The target is a bacterial HTH hxlR-type domain-containing protein.

Target sequence: MDTPDICPPVQGNYRCHFELTLQLIGGKWKLLVIYFLSLQEVIRFSQLRRSLPEISERMLVRQLRELEEDGLVHRKVYGTVPPRVDYSLTPLGVSLVPIMESLKAWGNMYEKSRSQTDPDHGDAKSAGSGL

Starting minibinder sequence: SNMTRKQLKILLKALIVTFRQSGEDELLERARELYELADKDVAKAEEENKKFLETPKVAKFLRKNPRYVRILKSQASHYSKYFENFFEEILAEN

Predicted complex (target, then binder):
């Protein structure tokens, strides 16, 4: 009764806190959006679009709205002409940054591990050796 | 603990967004100054941040806002036992 499979029955939409995390930040785009927001205190929508050219505008708007609803992103609309929309991380959103840094570090380790079996991706000093 | 520049800037960013969201303009300005100092002298910025967090204004804010303190503690736990313990002591006072 004290293992992960005894998480209390969910009065809502998740079985355990790992599943909750996946619901909040899972998928292809949300962590990338949070990452780019973490690089500046405030970023304009157009600048974020340029950082993620693969995402459609409609999908980026949806990702940002979901992140705002979940309390991870703050959206500010200025009454200028044309309207300016700025995005920033909330304190809760910023708390994900150390976790994302660990994921990035793991990705780097993974890439290096595979590079040892692919001579074209090996050490730059030995690029000509075919290791 | 001696935090790297990157780690200290992440902690200071958390303080910046917390004070901005709370409308604490004076605290926000100081946190921004420390963020910039971290680019110049990370050890001094870390020491000045320890002093800043111990000021009466910051202590009062943190005691009134345990939700923010839980978030700050959780983030600090990745990088700094010192700051993690500092925030934990604030929570324990309530």
């Amino acid at each position: 009764m004290d293992t992960p499979d005894i998480c209390p029955p969910v009065q809502g939409n998740y079985r355990c806190h790992f599943e909750l995390t996946l619901q909040l930040i899972g998928g292809k785009w949300k962590l990338l959006v949070i990452y780019f927001l973490s690089l500046q205190e405030v970023i304009r929508f157009s600048q974020l679009r340029r950082s993620l050219p693969e995402i459609s505008e409609r999908m980026l708007v949806r990702q940002l709205r979901e992140l705002e609803e979940d309390g991870l992103v703050h959206r500010k609309v200025y009454g200028t002409v044309p309207p300016r929309v700025d995005y920033s991380l909330t304190p809760l959103g910023v708390s994900l940054v150390p976790i994302m840094e660990s994921l990035k570090a793991w990705g780097n380790m993974y890439e290096k591990s595979r590079s040892q079996t692919d001579p074209d991706h090996g050490d730059a000093k030995s690029a000509g050796s075919g290791l | 603990s001696n935090m790297t520049r990157k780690q200290l800037k992440i902690l200071l960013k958390a303080l910046i967004v917390t004070f901005r969201q709370s409308g604490e303009d004076e605290l926000l300005e100081r946190a921004r100054e420390l963020y910039e100092l971290a680019d110049k002298d990370v050890a001094k910025a870390e020491e000045e941040n320890k002093k800043f967090l111990e000021t009466p204004k910051v202590a009062k804010f943190l005691r009134k806002n345990p939700r923010y303190v839980r978030i700050l503690k959780s983030q600090a736990s990745h990088y700094s036992k010192y700051f993690e313990n500092f925030f934990e002591e604030i929570l324990a006072e309530n």

All structures and binding effects described here are predicted by computation rather than measured.

## Design 1: Tyr68Leu

Tyr68Leu, in binder helix 5, leaves computed binding about the same. Leucine rests against target Pro91 as tyrosine does, which suggests that this nonpolar contact does not require an aromatic ring. Other contacts shift with little net effect, and the starting sequence remains the working design.

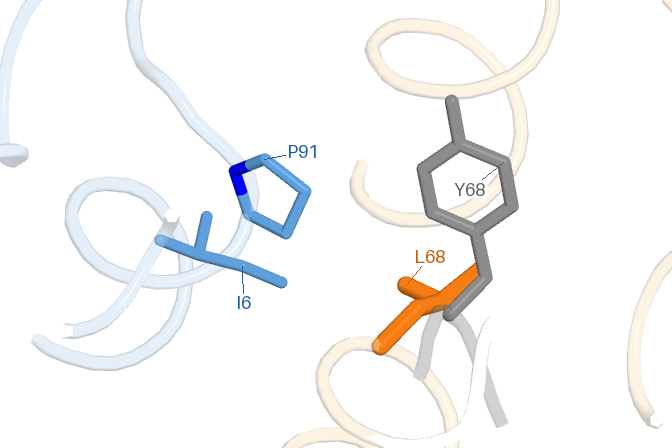
Tyr68Leu near target Ile6 and Pro91, with the old side chain in gray, the new one in orange and target residues in blue. Here and below, any dashes link polar atoms that lie close in one sampled model; the text counts only contacts that most of the models share.

## Design 2: Val17Tyr

With Val17Tyr in helix 1, the design ranks far lower. Valine sits against target Thr90, Pro91 and Val94, whereas the tyrosine variant cannot be placed reliably on the target. The large ring probably overfills a space that accommodates valine. The edit is dropped.

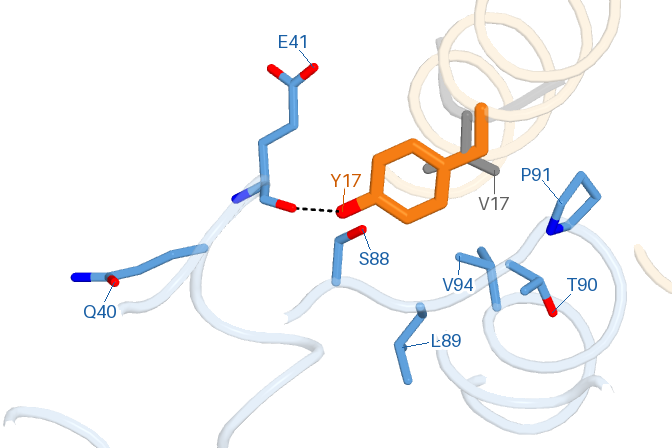
Val17Tyr among target residues including Glu41, Thr90, Pro91 and Val94.

## Design 3: Ile71Glu

Ile71Glu, in helix 5, gives a much poorer predicted binder. Isoleucine meets target Pro91 and Leu92, and with glutamate no dependable bound arrangement emerges. A likely reason is the cost of stripping water from a charged group beside two nonpolar side chains. Isoleucine stays.

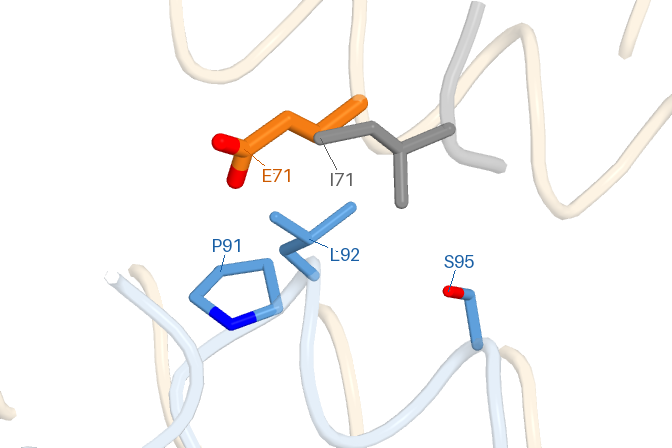
Ile71Glu beside target Pro91, Leu92 and Ser95.

## Design 4: Ile71Phe

Computed binding goes down sharply with Ile71Phe at the same position. Although phenylalanine is also hydrophobic, isoleucine's fit against target Pro91 and Leu92 gives way to an uncertain complex. Together with the glutamate result, this suggests that shape matters here as well as nonpolar character. The working design is unchanged.

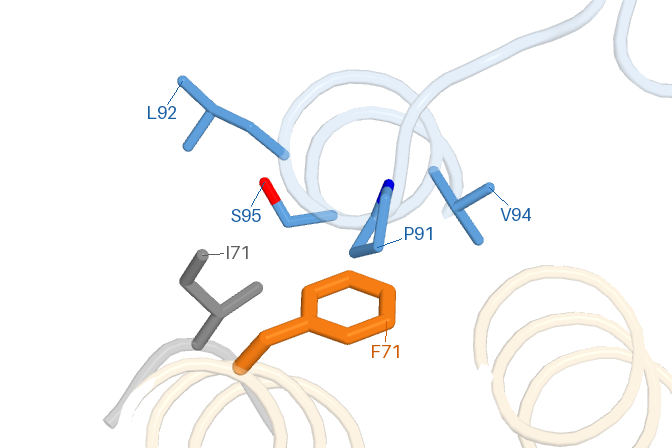
Ile71Phe with target Pro91, Leu92, Val94 and Ser95.

## Design 5: Thr18Trp

The design carrying Thr18Trp in helix 1 is predicted to bind far better. Threonine only grazes target Pro91, while tryptophan lies against it. Aromatic faces pair well with proline rings, which plausibly explains the gain.

Nearby, binder Ala14 reaches target Val94, binder Arg20 reaches target Val42, and binder Gln21 moves from target Pro91 to His74. Binder Lys6 loses its salt bridge to target Glu101, and binder Gln75 leaves target Pro98. This becomes the working design.

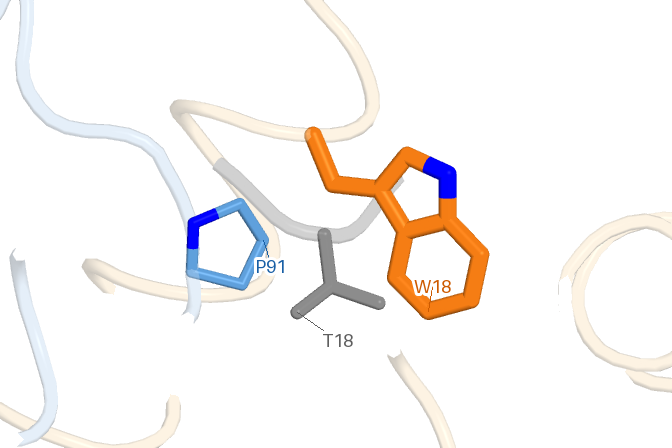
Thr18Trp next to target Pro91.

## Design 6: Gln21Glu

Gln21Glu, in helix 1, ranks far below the working design. Glutamine contacts target His74 and hydrogen-bonds to the backbone of target Leu89, but the glutamate variant has no well-defined placement. Glutamate is similar in size, so the probable causes are its negative charge and the loss of the amide hydrogen-bond donor. Glutamine is retained.

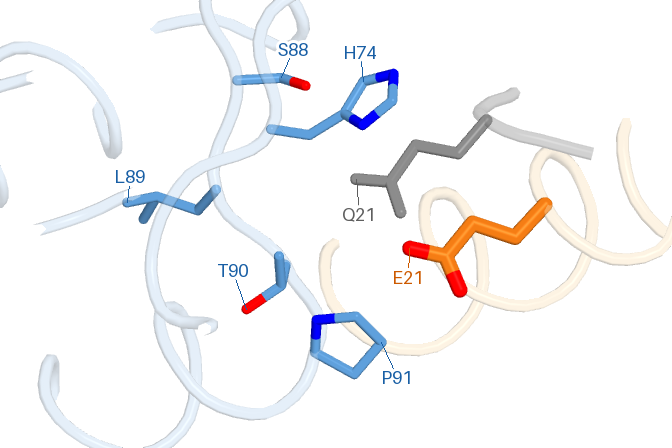
Gln21Glu near target His74 and the stretch from Ser88 to Pro91.

## Design 7: Arg32His

Arg32His, in helix 2, is predicted to bind much worse. Arginine forms a salt bridge with target Glu41, and with histidine the modelled complex becomes unreliable. Being shorter and mostly uncharged at neutral pH, histidine presumably cannot sustain that pairing. The edit is not kept.

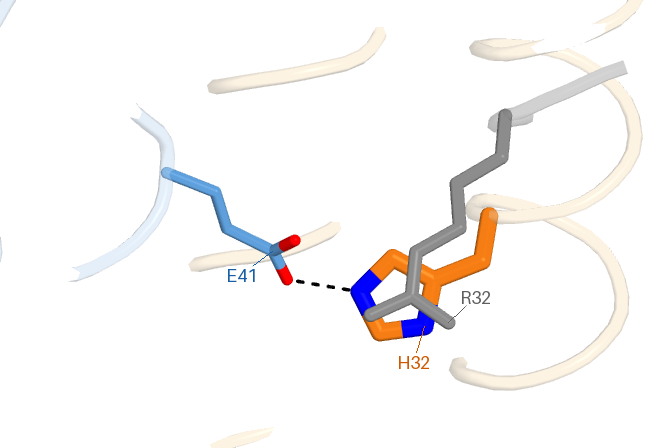
Arg32His and target Glu41.

## Design 8: Arg20Met

Computed binding goes down steeply with Arg20Met in helix 1. Methionine still touches target Glu41, but lacks arginine's salt bridge to it and its contact with target Val42. Binder Lys13 and Val17 also lose packing against target Ser38 and Thr90, respectively. A long side chain without the charge appears insufficient, and arginine stays.

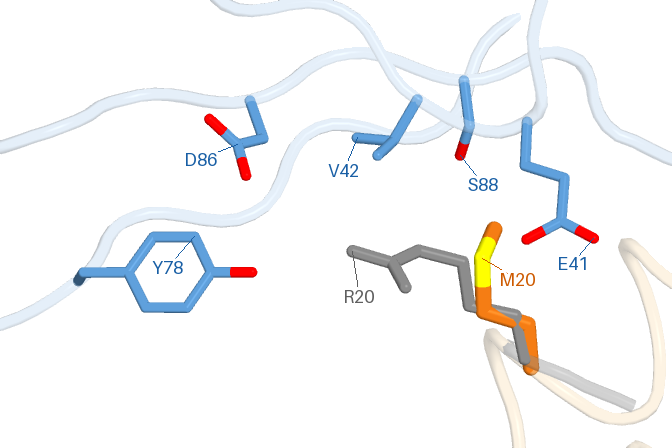
Arg20Met with target Glu41, Val42, Tyr78, Asp86 and Ser88.

## Design 9: Val17Gln

Val17Gln, in helix 1, makes a better predicted binder. In place of valine's contacts with target Thr90, Pro91 and Val94, glutamine lies against target Leu89 and hydrogen-bonds to the backbone of target Glu41. Binder Arg20 gains hydrogen bonds to that same backbone and to target Ser88, while binder Lys13 loses packing against target Ser38.

A slender, flexible amide seems able to reach a polar partner without the crowding suspected for tyrosine. The working design now carries Val17Gln/Thr18Trp.

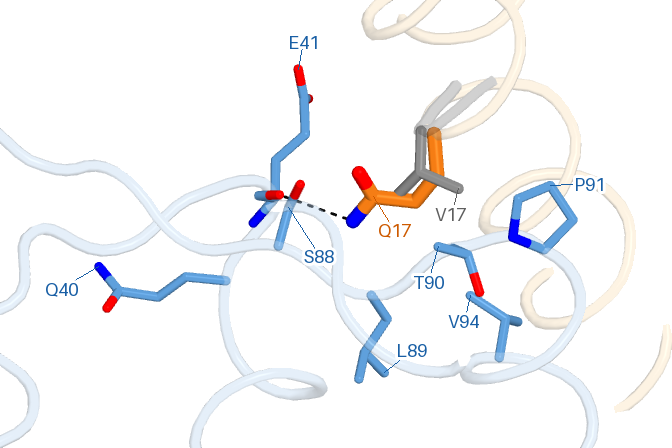
Val17Gln among target residues including Glu41, Ser88, Leu89 and Pro91.

## Design 10: Lys13Leu

With Lys13Leu in helix 1, the design ranks much lower. Leucine keeps the contact with target Val94 and touches target Ser38, but cannot make lysine's hydrogen bond to the Ser38 backbone. Binder Ala14 also parts from target Pro91. Nonpolar contact apparently does not compensate for the missing amino group, and the edit is discarded.

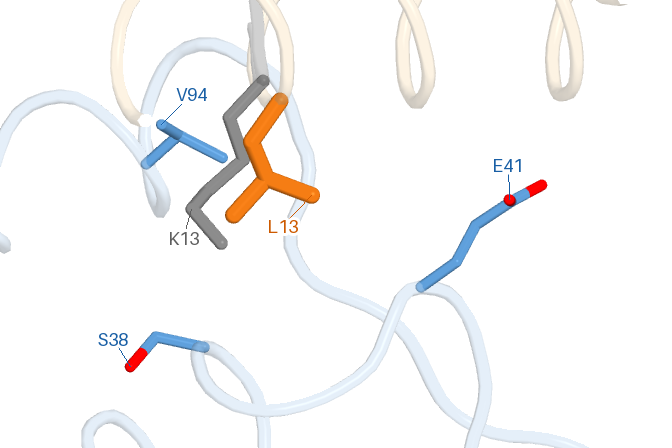
Lys13Leu beside target Ser38, Glu41 and Val94.

## Design 11: Gln17Arg

Gln17Arg, in helix 1, yields a far poorer predicted binder. Glutamine engages the target's Glu41 backbone and Leu89, whereas the arginine variant has no trustworthy bound position. Arginine can also donate hydrogen bonds, so its length or charge is the likelier obstacle, and limited room would fit the tyrosine result too. The working design keeps glutamine.

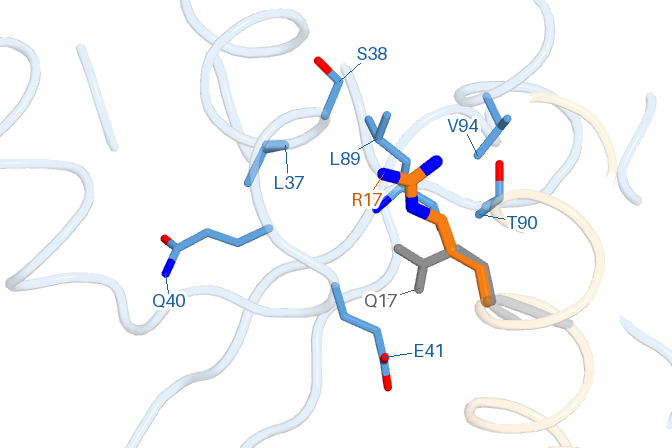
Gln17Arg, overlaid on the earlier design's pose, near target residues including Leu37, Ser38, Glu41 and Leu89.

## Design 12: Gln75Ile

Computed binding goes up with Gln75Ile in helix 5. Glutamine contacts only target Ser95, while isoleucine also reaches target Val94. On the same helix, binder Ile71 gains contact with target Pro91, and binder His78 and Tyr79 with target Pro98. Binder Ile10 and Ala14 lose their contacts with target Pro98 and Pro91, respectively.

The branched hydrocarbon probably seats helix 5 better on this largely nonpolar surface. The edit joins Val17Gln/Thr18Trp in the working design.

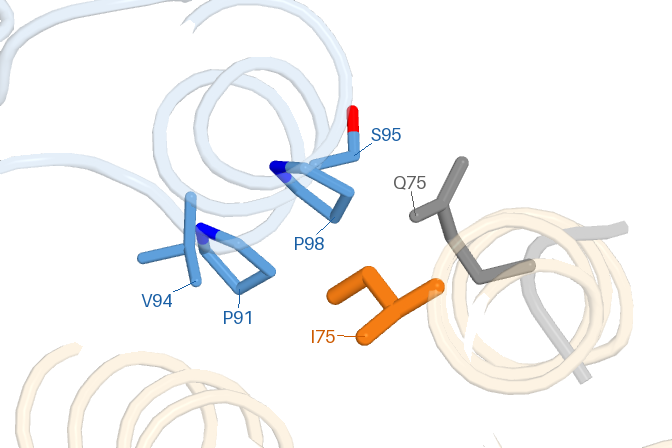
Gln75Ile with target Pro91, Val94, Ser95 and Pro98.

## Design 13: Leu28Asn

Leu28Asn, in helix 2, is predicted to bind worse. Leucine only brushes target Glu41, and asparagine makes no lasting contact with the target. So small a difference does not readily explain the result, although the binder's own packing may be affected. Leucine is retained.

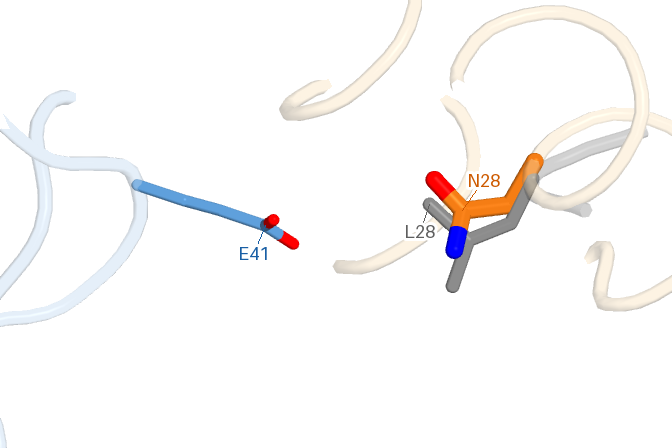
Leu28Asn near target Glu41.

## Design 14: Gln21Asp

Gln21Asp, in helix 1, ranks lower. Glutamine rests on target His74 and hydrogen-bonds to target Ser88 and the Leu89 backbone. Aspartate makes neither bond and only skims target His74 and Pro91. Binder Arg20 loses its bond to target Ser88, and binder Lys13 shifts its backbone bond from target Ser38 to Gln40 while settling against Ser38.

As with glutamate, an acid seems a poor substitute for the neutral amide. The edit is dropped.

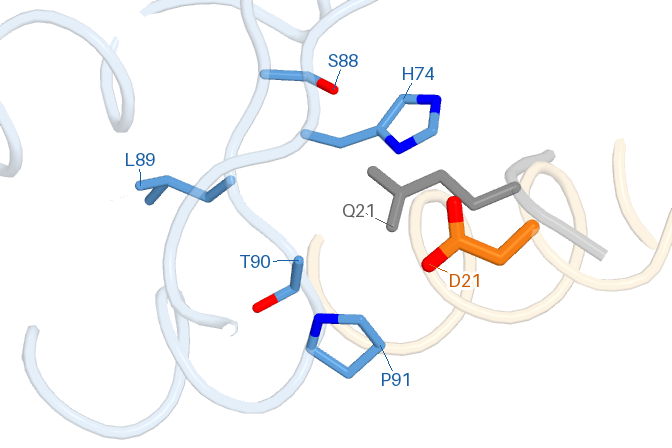
Gln21Asp near target His74 and the stretch from Ser88 to Pro91.

## Design 15: Lys73Ser

Lys73Ser, in helix 5, ranks about level with the working design. Neither side chain consistently reaches the target, which probably accounts for the tolerance. Lysine stays.

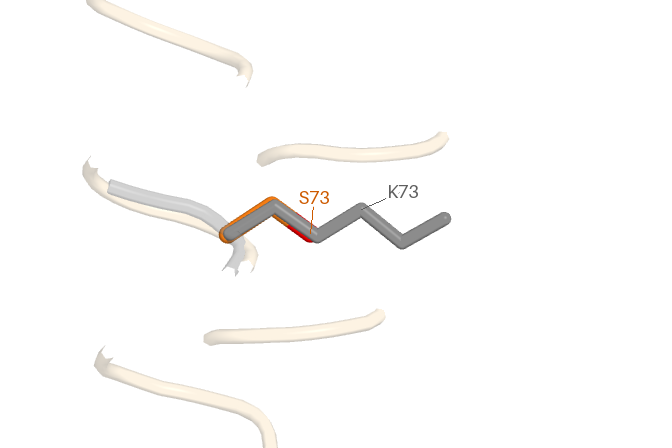
Lys73Ser, with no target residue close enough to be drawn.

## Design 16: Arg67Gly

Computed binding is essentially unchanged by Arg67Gly, also in helix 5. Neither residue holds a persistent target contact, and glycine's tendency to loosen helices has no evident cost here. The edit is not carried forward.

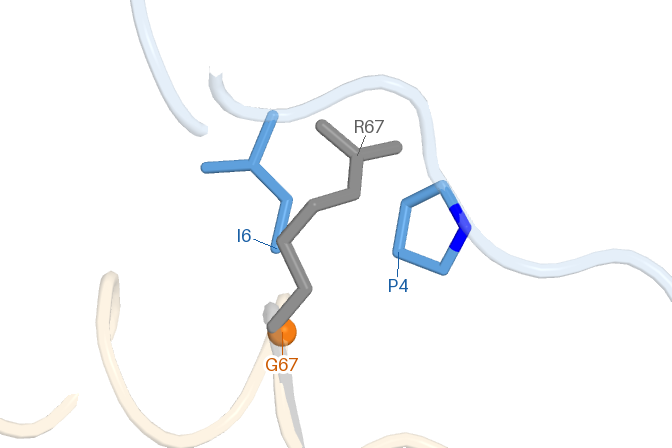
Arg67Gly with target Pro4 and Ile6.

## Final design

The best design overall carries Val17Gln/Thr18Trp/Gln75Ile. It is predicted to bind far better than the starting design, and its interface is modelled with confidence.

Final sequence: SNMTRKQLKILLKALIQWFRQSGEDELLERARELYELADKDVAKAEEENKKFLETPKVAKFLRKNPRYVRILKSIASHYSKYFENFFEEILAEN

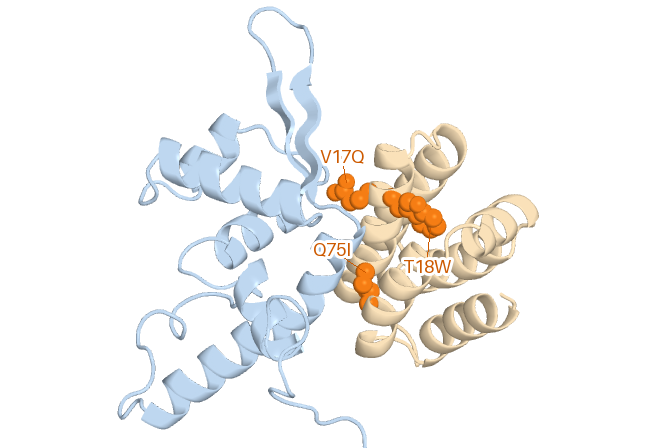
The whole final complex, with the target in pale blue, the binder in pale orange and side chains that differ from the start as orange spheres.

## What the target wants from a binder

The predictions favor a binder that matches two neighboring surfaces, one polar and one largely nonpolar. On the polar side, they favor arginines at binder positions 20 and 32 to pair with target Glu41. They also favor hydrogen-bond donors for the target's backbone: binder Lys13, Gln17 and Gln21 reach target Ser38, Glu41 and Leu89, respectively.

Along the target helix from Pro91 to Pro98, the preference is for hydrophobic side chains of suitable shape. Binder Trp18 against target Pro91 gives the largest predicted gain, while binder Ile71 and Ile75 cover target Pro91, Leu92, Val94 and Ser95. Binder Ile10, His78 and Tyr79 extend the contact to target Val97 and Pro98, though their contributions are untested.

The predictions argue against tyrosine or arginine at binder position 17, acids at 21, and glutamate or phenylalanine at 71. They also disfavor the tested replacements of the basic residues at 13, 20 and 32 and, for less clear reasons, asparagine at 28. Binder position 68 accepts leucine as well as tyrosine, and the edits at 67 and 73 make little difference to computed binding.